Mutations in a nanobody designed against a DUF7352 domain-containing protein

Target, a DUF7352 domain-containing protein (possibly one domain of it): MSKILKHYIMPSADVQHIEVPIGSQLISVIEQRDCIVVYALVDDPDREKEKVPVMCVGTGWDIKVPDDHYILRLIGTVKVGELVWHVLELQDINELPF

Starting nanobody, numbered sequentially along the chain: QVQLVETGGGLVQTGGSLRLSCKASGRTSNIVLSGWFRQAPGKERDFVAKILKSGSKTTYADSVKGRFTISRDNASNMVYLLMNNLKPEDTAVYYCAAIAVRPGRGGIFDPTEYWGQGTQVTVSS

The two are predicted to dock like this:
Amino acid sequence: MSKILKHYIMPSADVQHIEVPIGSQLISVIEQRDCIVVYALVDDPDREKEKVPVMCVGTGWDIKVPDDHYILRLIGTVKVGELVWHVLELQDINELPF
Amino acid sequence: QVQLVETGGGLVQTGGSLRLSCKASGRTSNIVLSGWFRQAPGKERDFVAKILKSGSKTTYADSVKGRFTISRDNASNMVYLLMNNLKPEDTAVYYCAAIAVRPGRGGIFDPTEYWGQGTQVTVSS
């Protein structure tokens, strides 16, 4: 049975990881009480977890994606106070079927 | 679109060495991963080696570790496979492969695989 679960993240120039059951999708981001919250659609909450790489970066930042990752998609953009944050999902190149 | 062309195959004696080259052309800036595969007669295509675009990480099949070296020269869009201490079981058609992702405004879409035509390597007893 699918659920939507929330995860907190912080702005950072570095890659962060969101732990979700395998097969989950990161679907949206909002501001909640000055925090940045990422929501995941989880098909099976009891399934083994994986680490999904993300970046949360500000408008105008130099974005330094690790050479073994690429930007997979924009999850969302959120305003916290006067600052605007962009949450990007990355793909680990080593996990591609190659 | 990316085109890959292999060169450097041929006939070599057991214990010999050979260097394969793969020239990439087209939208090569989209390549994130390059590699070599091989297919012996009557067998499935097998992984040999892969290398990140940056060159910072290489991965090898167990059967070739210590004997084969993958490298790249991004200035010339070349990927190489140096094969040392060749054995008859290394006989195969060797294929250069690459994964490219299309840069988008705000996102990268699904990766696309590109393959060369193959080059024959024959290792005699």

All structures and binding outcomes here were computed, and none was measured.

The first mutant had tryptophan in place of Leu52, a CDR2 residue that lay against the target's Asp67, Asp68 and Ile93. Its predicted effect was to reduce target engagement relative to the starting design, which remained the reference. No reliable binding pose emerged. The indole ring may have been too large for the space leucine occupied.

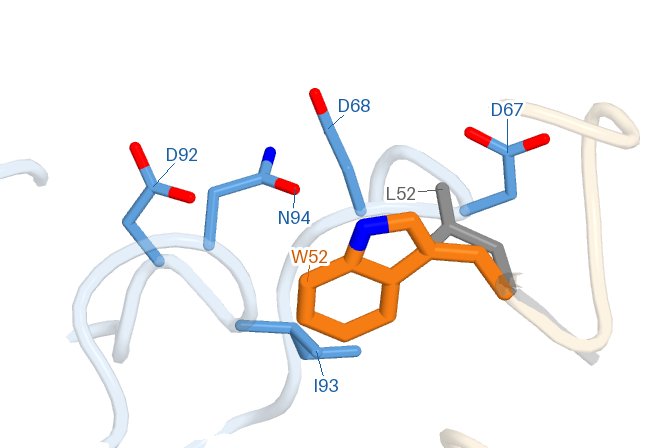
Tryptophan in place of Leu52, laid onto the reference pose near target Asp67, Asp68 and Ile93, with the old side chain gray, the new one orange and target residues blue. Throughout, dashed lines are the polar contacts of just the one model drawn; some don't hold up in repeat predictions, and the text doesn't count them.

Next came lysine in place of Ser34, a CDR1 residue that only grazed the target's Phe98. In prediction this was a setback, and it was dropped. The complex could not be modelled with confidence. A long, charged side chain may have fitted poorly where a small one had sat.

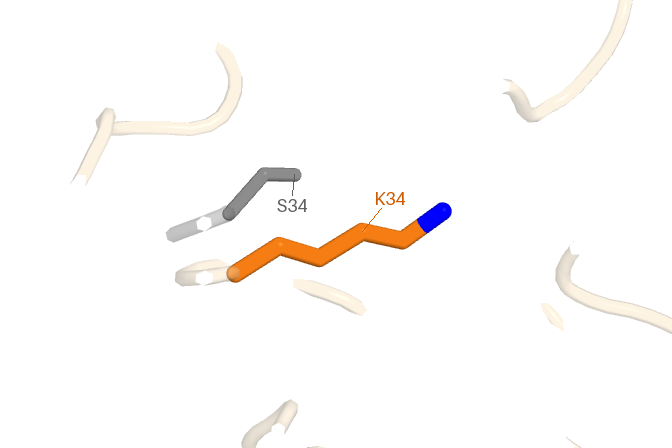
Lysine in place of Ser34, with no target residue close enough to be drawn.

One mutant combined tyrosine in place of Leu33 (CDR1), leucine in place of Ala98 and valine in place of Gly107 (both CDR3). Leu33 had rested on the target's Ile93 and Phe98, while Ala98 brushed its Phe98 and Gly107 its Leu72 and Arg73. With these changes, the nanobody was predicted to bind more loosely, and the reference stood. Its placement was uncertain. Every mutation added bulk, so crowding was plausible, though none could be singled out.

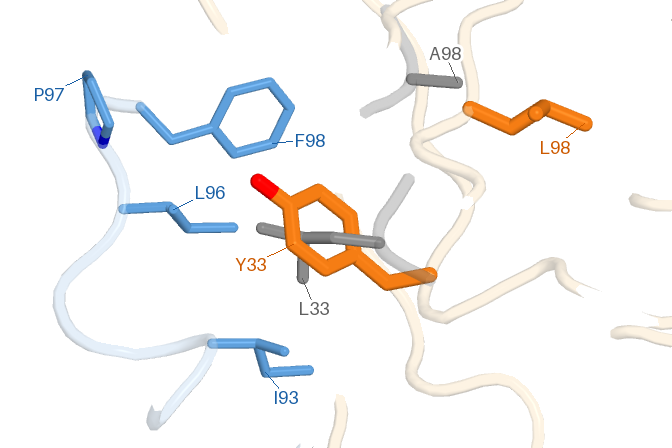
Tyrosine in place of Leu33 and leucine in place of Ala98, near target Ile93, Leu96, Pro97 and Phe98.

Threonine went in place of Lys50, a CDR2 residue lying against the target's Phe98. As a result, predicted affinity was neither gained nor lost, and lysine stayed. Threonine still met Phe98, while the nanobody's Phe109 picked up target Ile71 and its Trp115 picked up target Phe98. The positive charge at position 50 appeared dispensable.

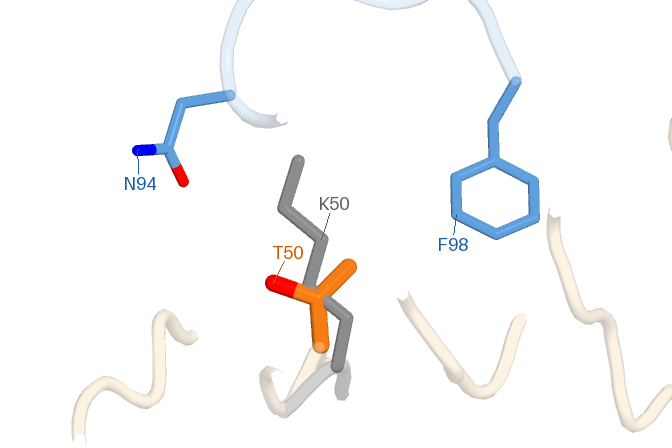
Threonine in place of Lys50, beside target Asn94 and Phe98.

Methionine was tried in place of Ala97, at the base of CDR3, where the methyl group touched the target's Phe98. Following this mutation, the target was expected to be bound worse than by the reference, so alanine was retained. No dependable pose was found. The longer side chain probably took up room needed by the target's aromatic ring.

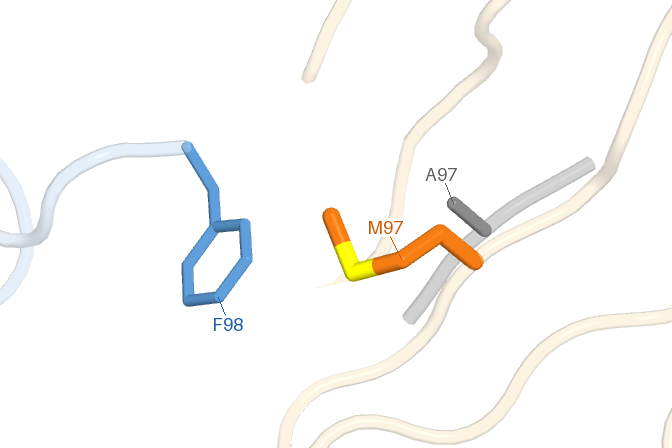
Methionine in place of Ala97, beside target Phe98.

Another mutant carried isoleucine in place of Val32 (CDR1), glycine in place of Ser56 (CDR2) and aspartate in place of Ala97. On the target, Val32 had contacted Ile93, Ser56 had hydrogen-bonded to Asp67 and Ala97 had touched Phe98. Computed engagement fell below the reference, and the set was discarded. The binding mode was unresolved. Losing the serine hydroxyl or putting a charge against Phe98 could each have hurt, but the effects were not separable.

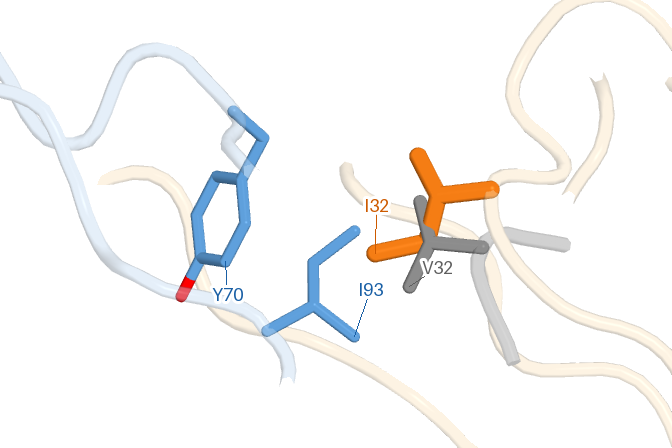
Isoleucine in place of Val32, near target Tyr70 and Ile93.

Asparagine in place of Lys57 (CDR2) was combined with glutamate in place of Ile99 and valine in place of Ile108 (both CDR3). Ile99 had nestled against the target's Leu96 and Phe98, whereas Lys57 only skimmed its Asn94 and Ile108 its Leu72. The prediction was a large setback, with no credible pose, and none was kept. A carboxylate among hydrophobic side chains seemed the likeliest cause, although it was not tested alone.

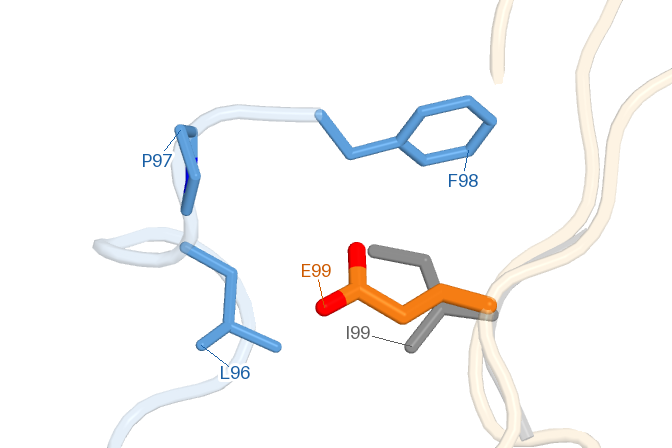
Glutamate in place of Ile99, near target Leu96, Pro97 and Phe98.

The next mutant had methionine in place of Leu33, glycine in place of Ile99 and tyrosine in place of Val101 (CDR3). Leu33 had contacted the target's Ile93 and Phe98, Ile99 its Leu96 and Phe98, and Val101 its Tyr70. So altered, the nanobody was predicted to bind far more loosely, leaving the reference unchanged. It could not be positioned reliably. Glycine may have left a hydrophobic gap, but the other mutations could also have contributed.

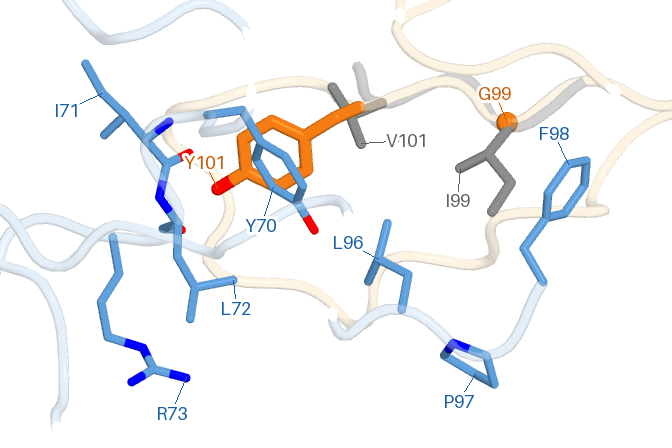
Tyrosine in place of Val101 and glycine in place of Ile99, laid onto the reference pose near target Tyr70, Leu96 and Phe98.

Valine in place of Ile99 was then tried alone, shortening the side chain that met the target's Leu96 and Phe98. Predicted affinity was lost as a result, and isoleucine stayed. Even this conservative mutant lacked a trustworthy pose. The site seemed to need isoleucine's full hydrophobic reach, consistent with the mutants carrying glutamate or glycine there.

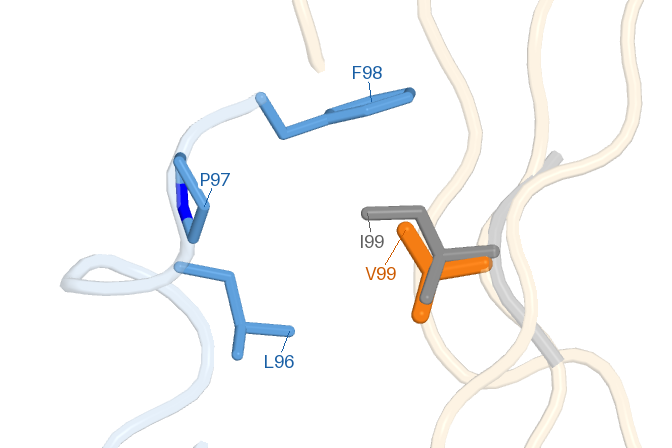
Valine in place of Ile99, near target Leu96, Pro97 and Phe98.

Serine went in place of Lys57, which had made only glancing contact with the target's Asn94. Afterward, the target was expected to be bound about as well as by the reference, which was retained. Serine had no lasting target contact, and the nanobody's Leu52 slipped off target Asp67. Position 57 apparently contributed little.

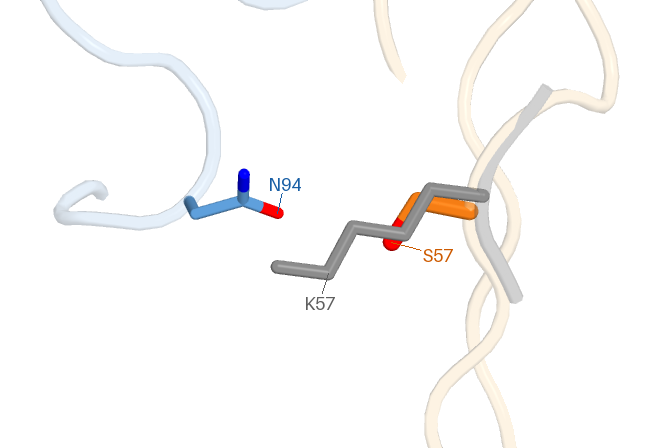
Serine in place of Lys57, near target Asn94.

Tryptophan was put in place of Glu113, a CDR3 residue that just reached the target's Pro97. Modelled engagement improved, and this mutant became the reference. Trp113 hydrogen-bonded to the backbone of Pro97 and lay against both Pro97 and target Phe98. An indole offers a broad nonpolar face and a hydrogen-bond donor, which probably suited this hydrophobic end of the target better than a carboxylate.

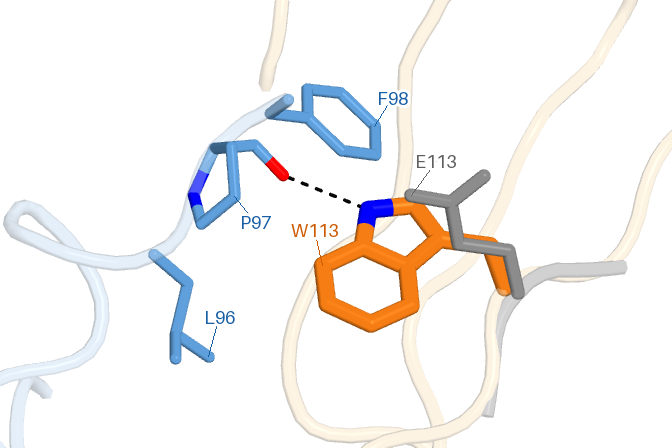
Tryptophan in place of Glu113, beside target Leu96, Pro97 and Phe98.

On that background came alanine in place of Ser34, proline in place of Gly35 and leucine in place of Ala97. The two CDR1 residues had lightly touched the target's Phe98, and Ala97 had sat against it. This was a large predicted setback, and all were dropped. No convincing pose remained. Leucine may have crowded Phe98, as suspected for methionine, or proline may have distorted the nanobody's backbone.

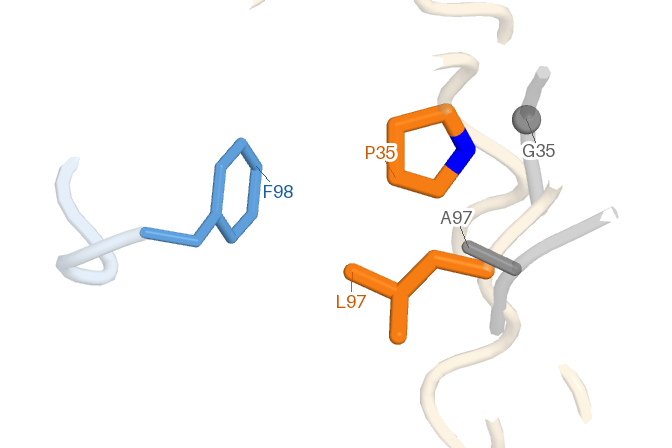
Leucine in place of Ala97 and proline in place of Gly35, near target Phe98.

Isoleucine was tried in place of Asp110, a CDR3 residue without a persistent target contact. With it, the nanobody was predicted to bind more tightly, and the mutation was carried into the reference. Ile110 made no persistent contact either, although the nanobody's Leu52 regained its starting contact with target Ile93. Local contacts did not explain the gain, which may have come indirectly from loop shape or charge.

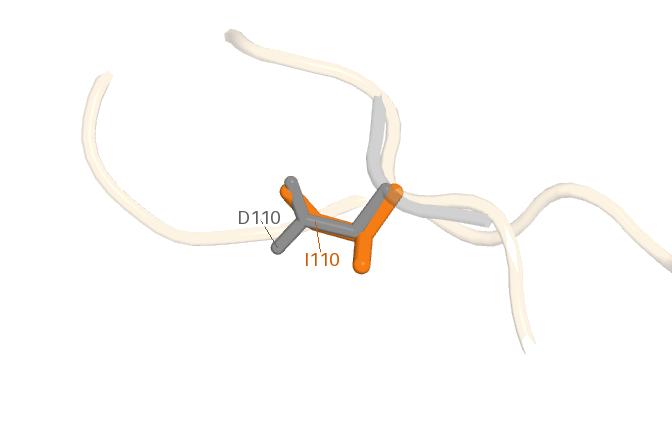
Isoleucine in place of Asp110, with no target residue close enough to be drawn.

Phenylalanine went in place of Gly107, which had skirted the target's Leu72, Arg73 and Leu74. Computed affinity neither rose nor fell appreciably, so the reference stood. The ring settled against target Ile71, Arg73 and Leu74, and the nanobody's Phe109 also reached Ile71, but its Ile108 lost target Leu72. The gains and the loss may have offset each other.

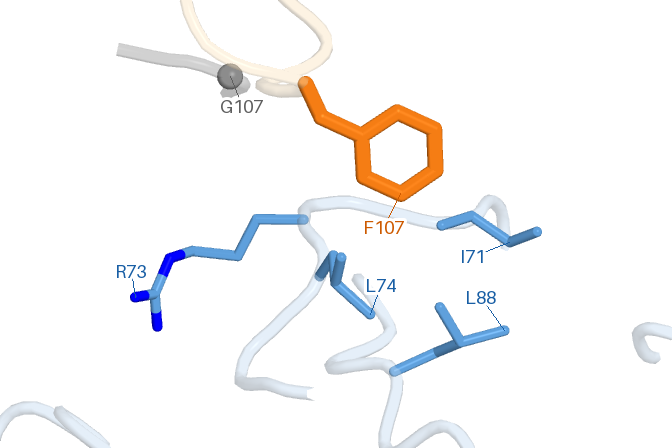
Phenylalanine in place of Gly107, near target Ile71, Arg73, Leu74 and Leu88.

A further mutant had asparagine in place of Lys50, proline in place of Leu52 and tryptophan in place of Phe109 (CDR3). Lys50 had contacted the target's Phe98 and Leu52 its Asp67, Asp68 and Ile93, while Phe109 shared a backbone hydrogen bond with its Leu72. Following these mutations, the target was expected to be bound far worse, and they were discarded. The pose was indeterminate. Proline may have disrupted CDR2, but its part was not isolated.

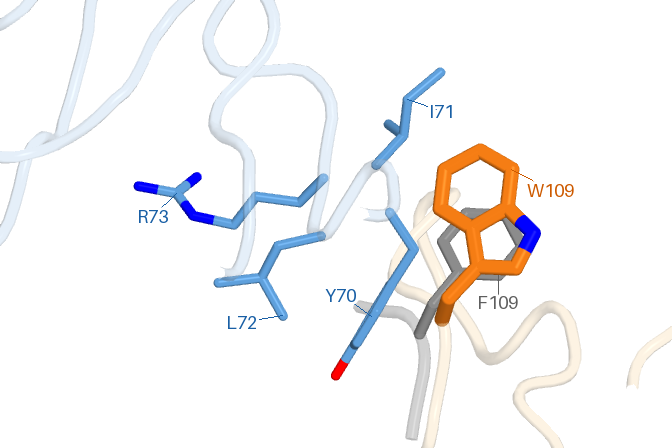
Tryptophan in place of Phe109, laid onto the reference pose near target Tyr70, Ile71, Leu72 and Arg73.

Phenylalanine in place of Gly107 was next combined with threonine in place of Ile108 and glutamate in place of Thr112, all in CDR3. Gly107 had skirted target Leu72 to Leu74, Ile108 had rested on target Leu72 and Arg73, and Thr112 had no stable contact. Predicted engagement improved, and all three entered the reference. Phe107 lay against Leu74 and formed a backbone hydrogen bond with it, Thr108 kept Arg73, and the nanobody's Phe109 gained target Ile71. Glu112 made no stable contact. Since Phe107 alone had been neutral, one or both companions seemed to matter, perhaps by letting the loop pair more closely with the target's strand.

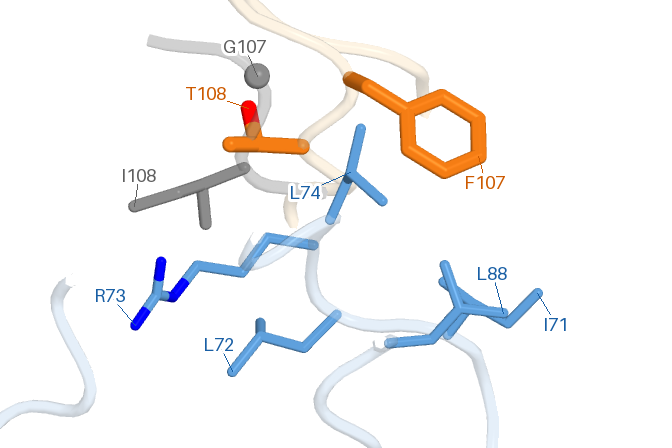
Phenylalanine in place of Gly107 and threonine in place of Ile108, along target Ile71 to Leu74.

Tyrosine was tried in place of Lys50, which lay against the target's Phe98. The prediction was a setback, and lysine was kept. Tyrosine nevertheless held the Phe98 contact and added a hydrogen bond to target Asn94, so the contacts did not account for the decline. A rigid ring may have fitted less easily than lysine or threonine.

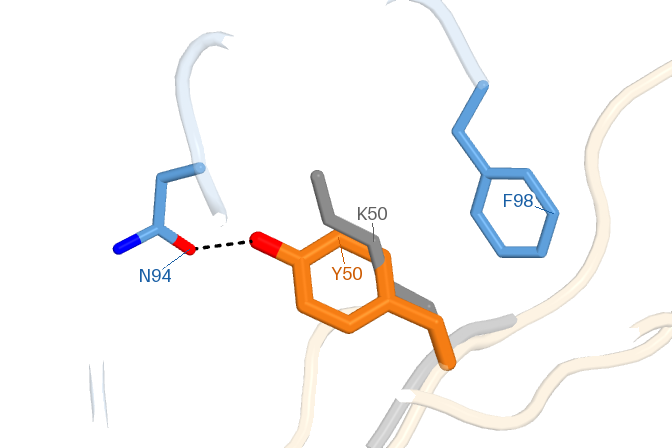
Tyrosine in place of Lys50, beside target Asn94 and Phe98.

Threonine went in place of Phe109, which had contacted the target's Ile71 and Leu72 and shared a backbone hydrogen bond with Leu72. With threonine there, the nanobody was predicted to bind much as before, and phenylalanine stayed. Thr109 preserved that bond, touched target Tyr70 and Leu72, and hydrogen-bonded to the backbone of Ile71, while the nanobody's Phe107 stopped packing against target Leu74. Backbone pairing probably mattered more here than the aromatic ring.

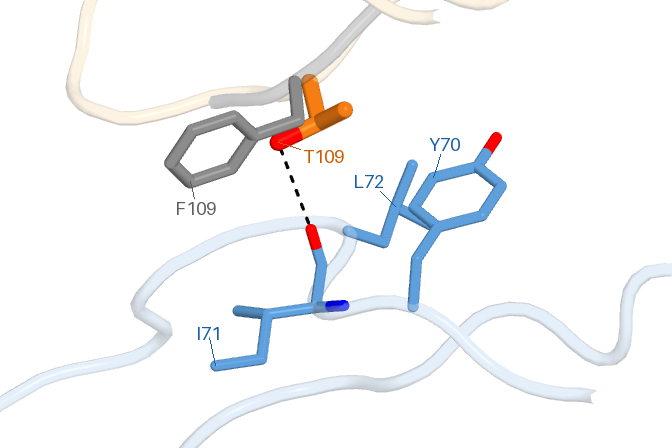
Threonine in place of Phe109, near target Tyr70, Ile71 and Leu72.

The best design carried Phe107, Thr108, Ile110, Glu112 and Trp113, all in CDR3. It was predicted to bind far better than the starting nanobody, with moderate confidence in the modelled interface.

Final sequence: QVQLVETGGGLVQTGGSLRLSCKASGRTSNIVLSGWFRQAPGKERDFVAKILKSGSKTTYADSVKGRFTISRDNASNMVYLLMNNLKPEDTAVYYCAAIAVRPGRGFTFIPEWYWGQGTQVTVSS

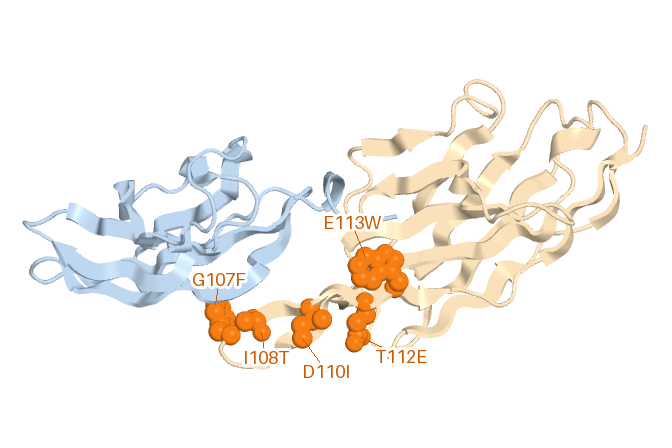
The whole final complex, with the target pale blue, the nanobody pale orange and side chains that differ from the start as orange spheres.

The predictions favored a snug, largely hydrophobic fit around the target's Leu96, Pro97 and Phe98. The nanobody supplied this through Leu33, framework Phe37, Lys50, Ala97, Ile99, Pro111 and Trp113. Position 97 did best with a small side chain, 99 with a full-length isoleucine, and 113 with an aromatic able to hydrogen-bond to the target backbone. Position 50 accepted lysine or threonine.

Along the target's strand from Tyr70 to Leu74, they favored backbone pairing through nanobody positions 107 and 109, with Val101 against Tyr70. Phenylalanine at 107 helped only in the mutant that also had Thr108 and Glu112, while 109 accepted phenylalanine or threonine. Elsewhere, the nanobody's Val32, Leu33 and Leu52 covered target Ile93, and its Ser54 and Ser56 hydrogen-bonded to target Asp67. Isoleucine was preferred to aspartate at 110 despite making no direct contact.

The predictions disfavored lysine at 34, tyrosine at 50, tryptophan at 52, enlarging Ala97 and shortening Ile99. Acidic residues facing target Phe98 and prolines at 35 or 52 also looked best avoided, though these were tried only in combinations.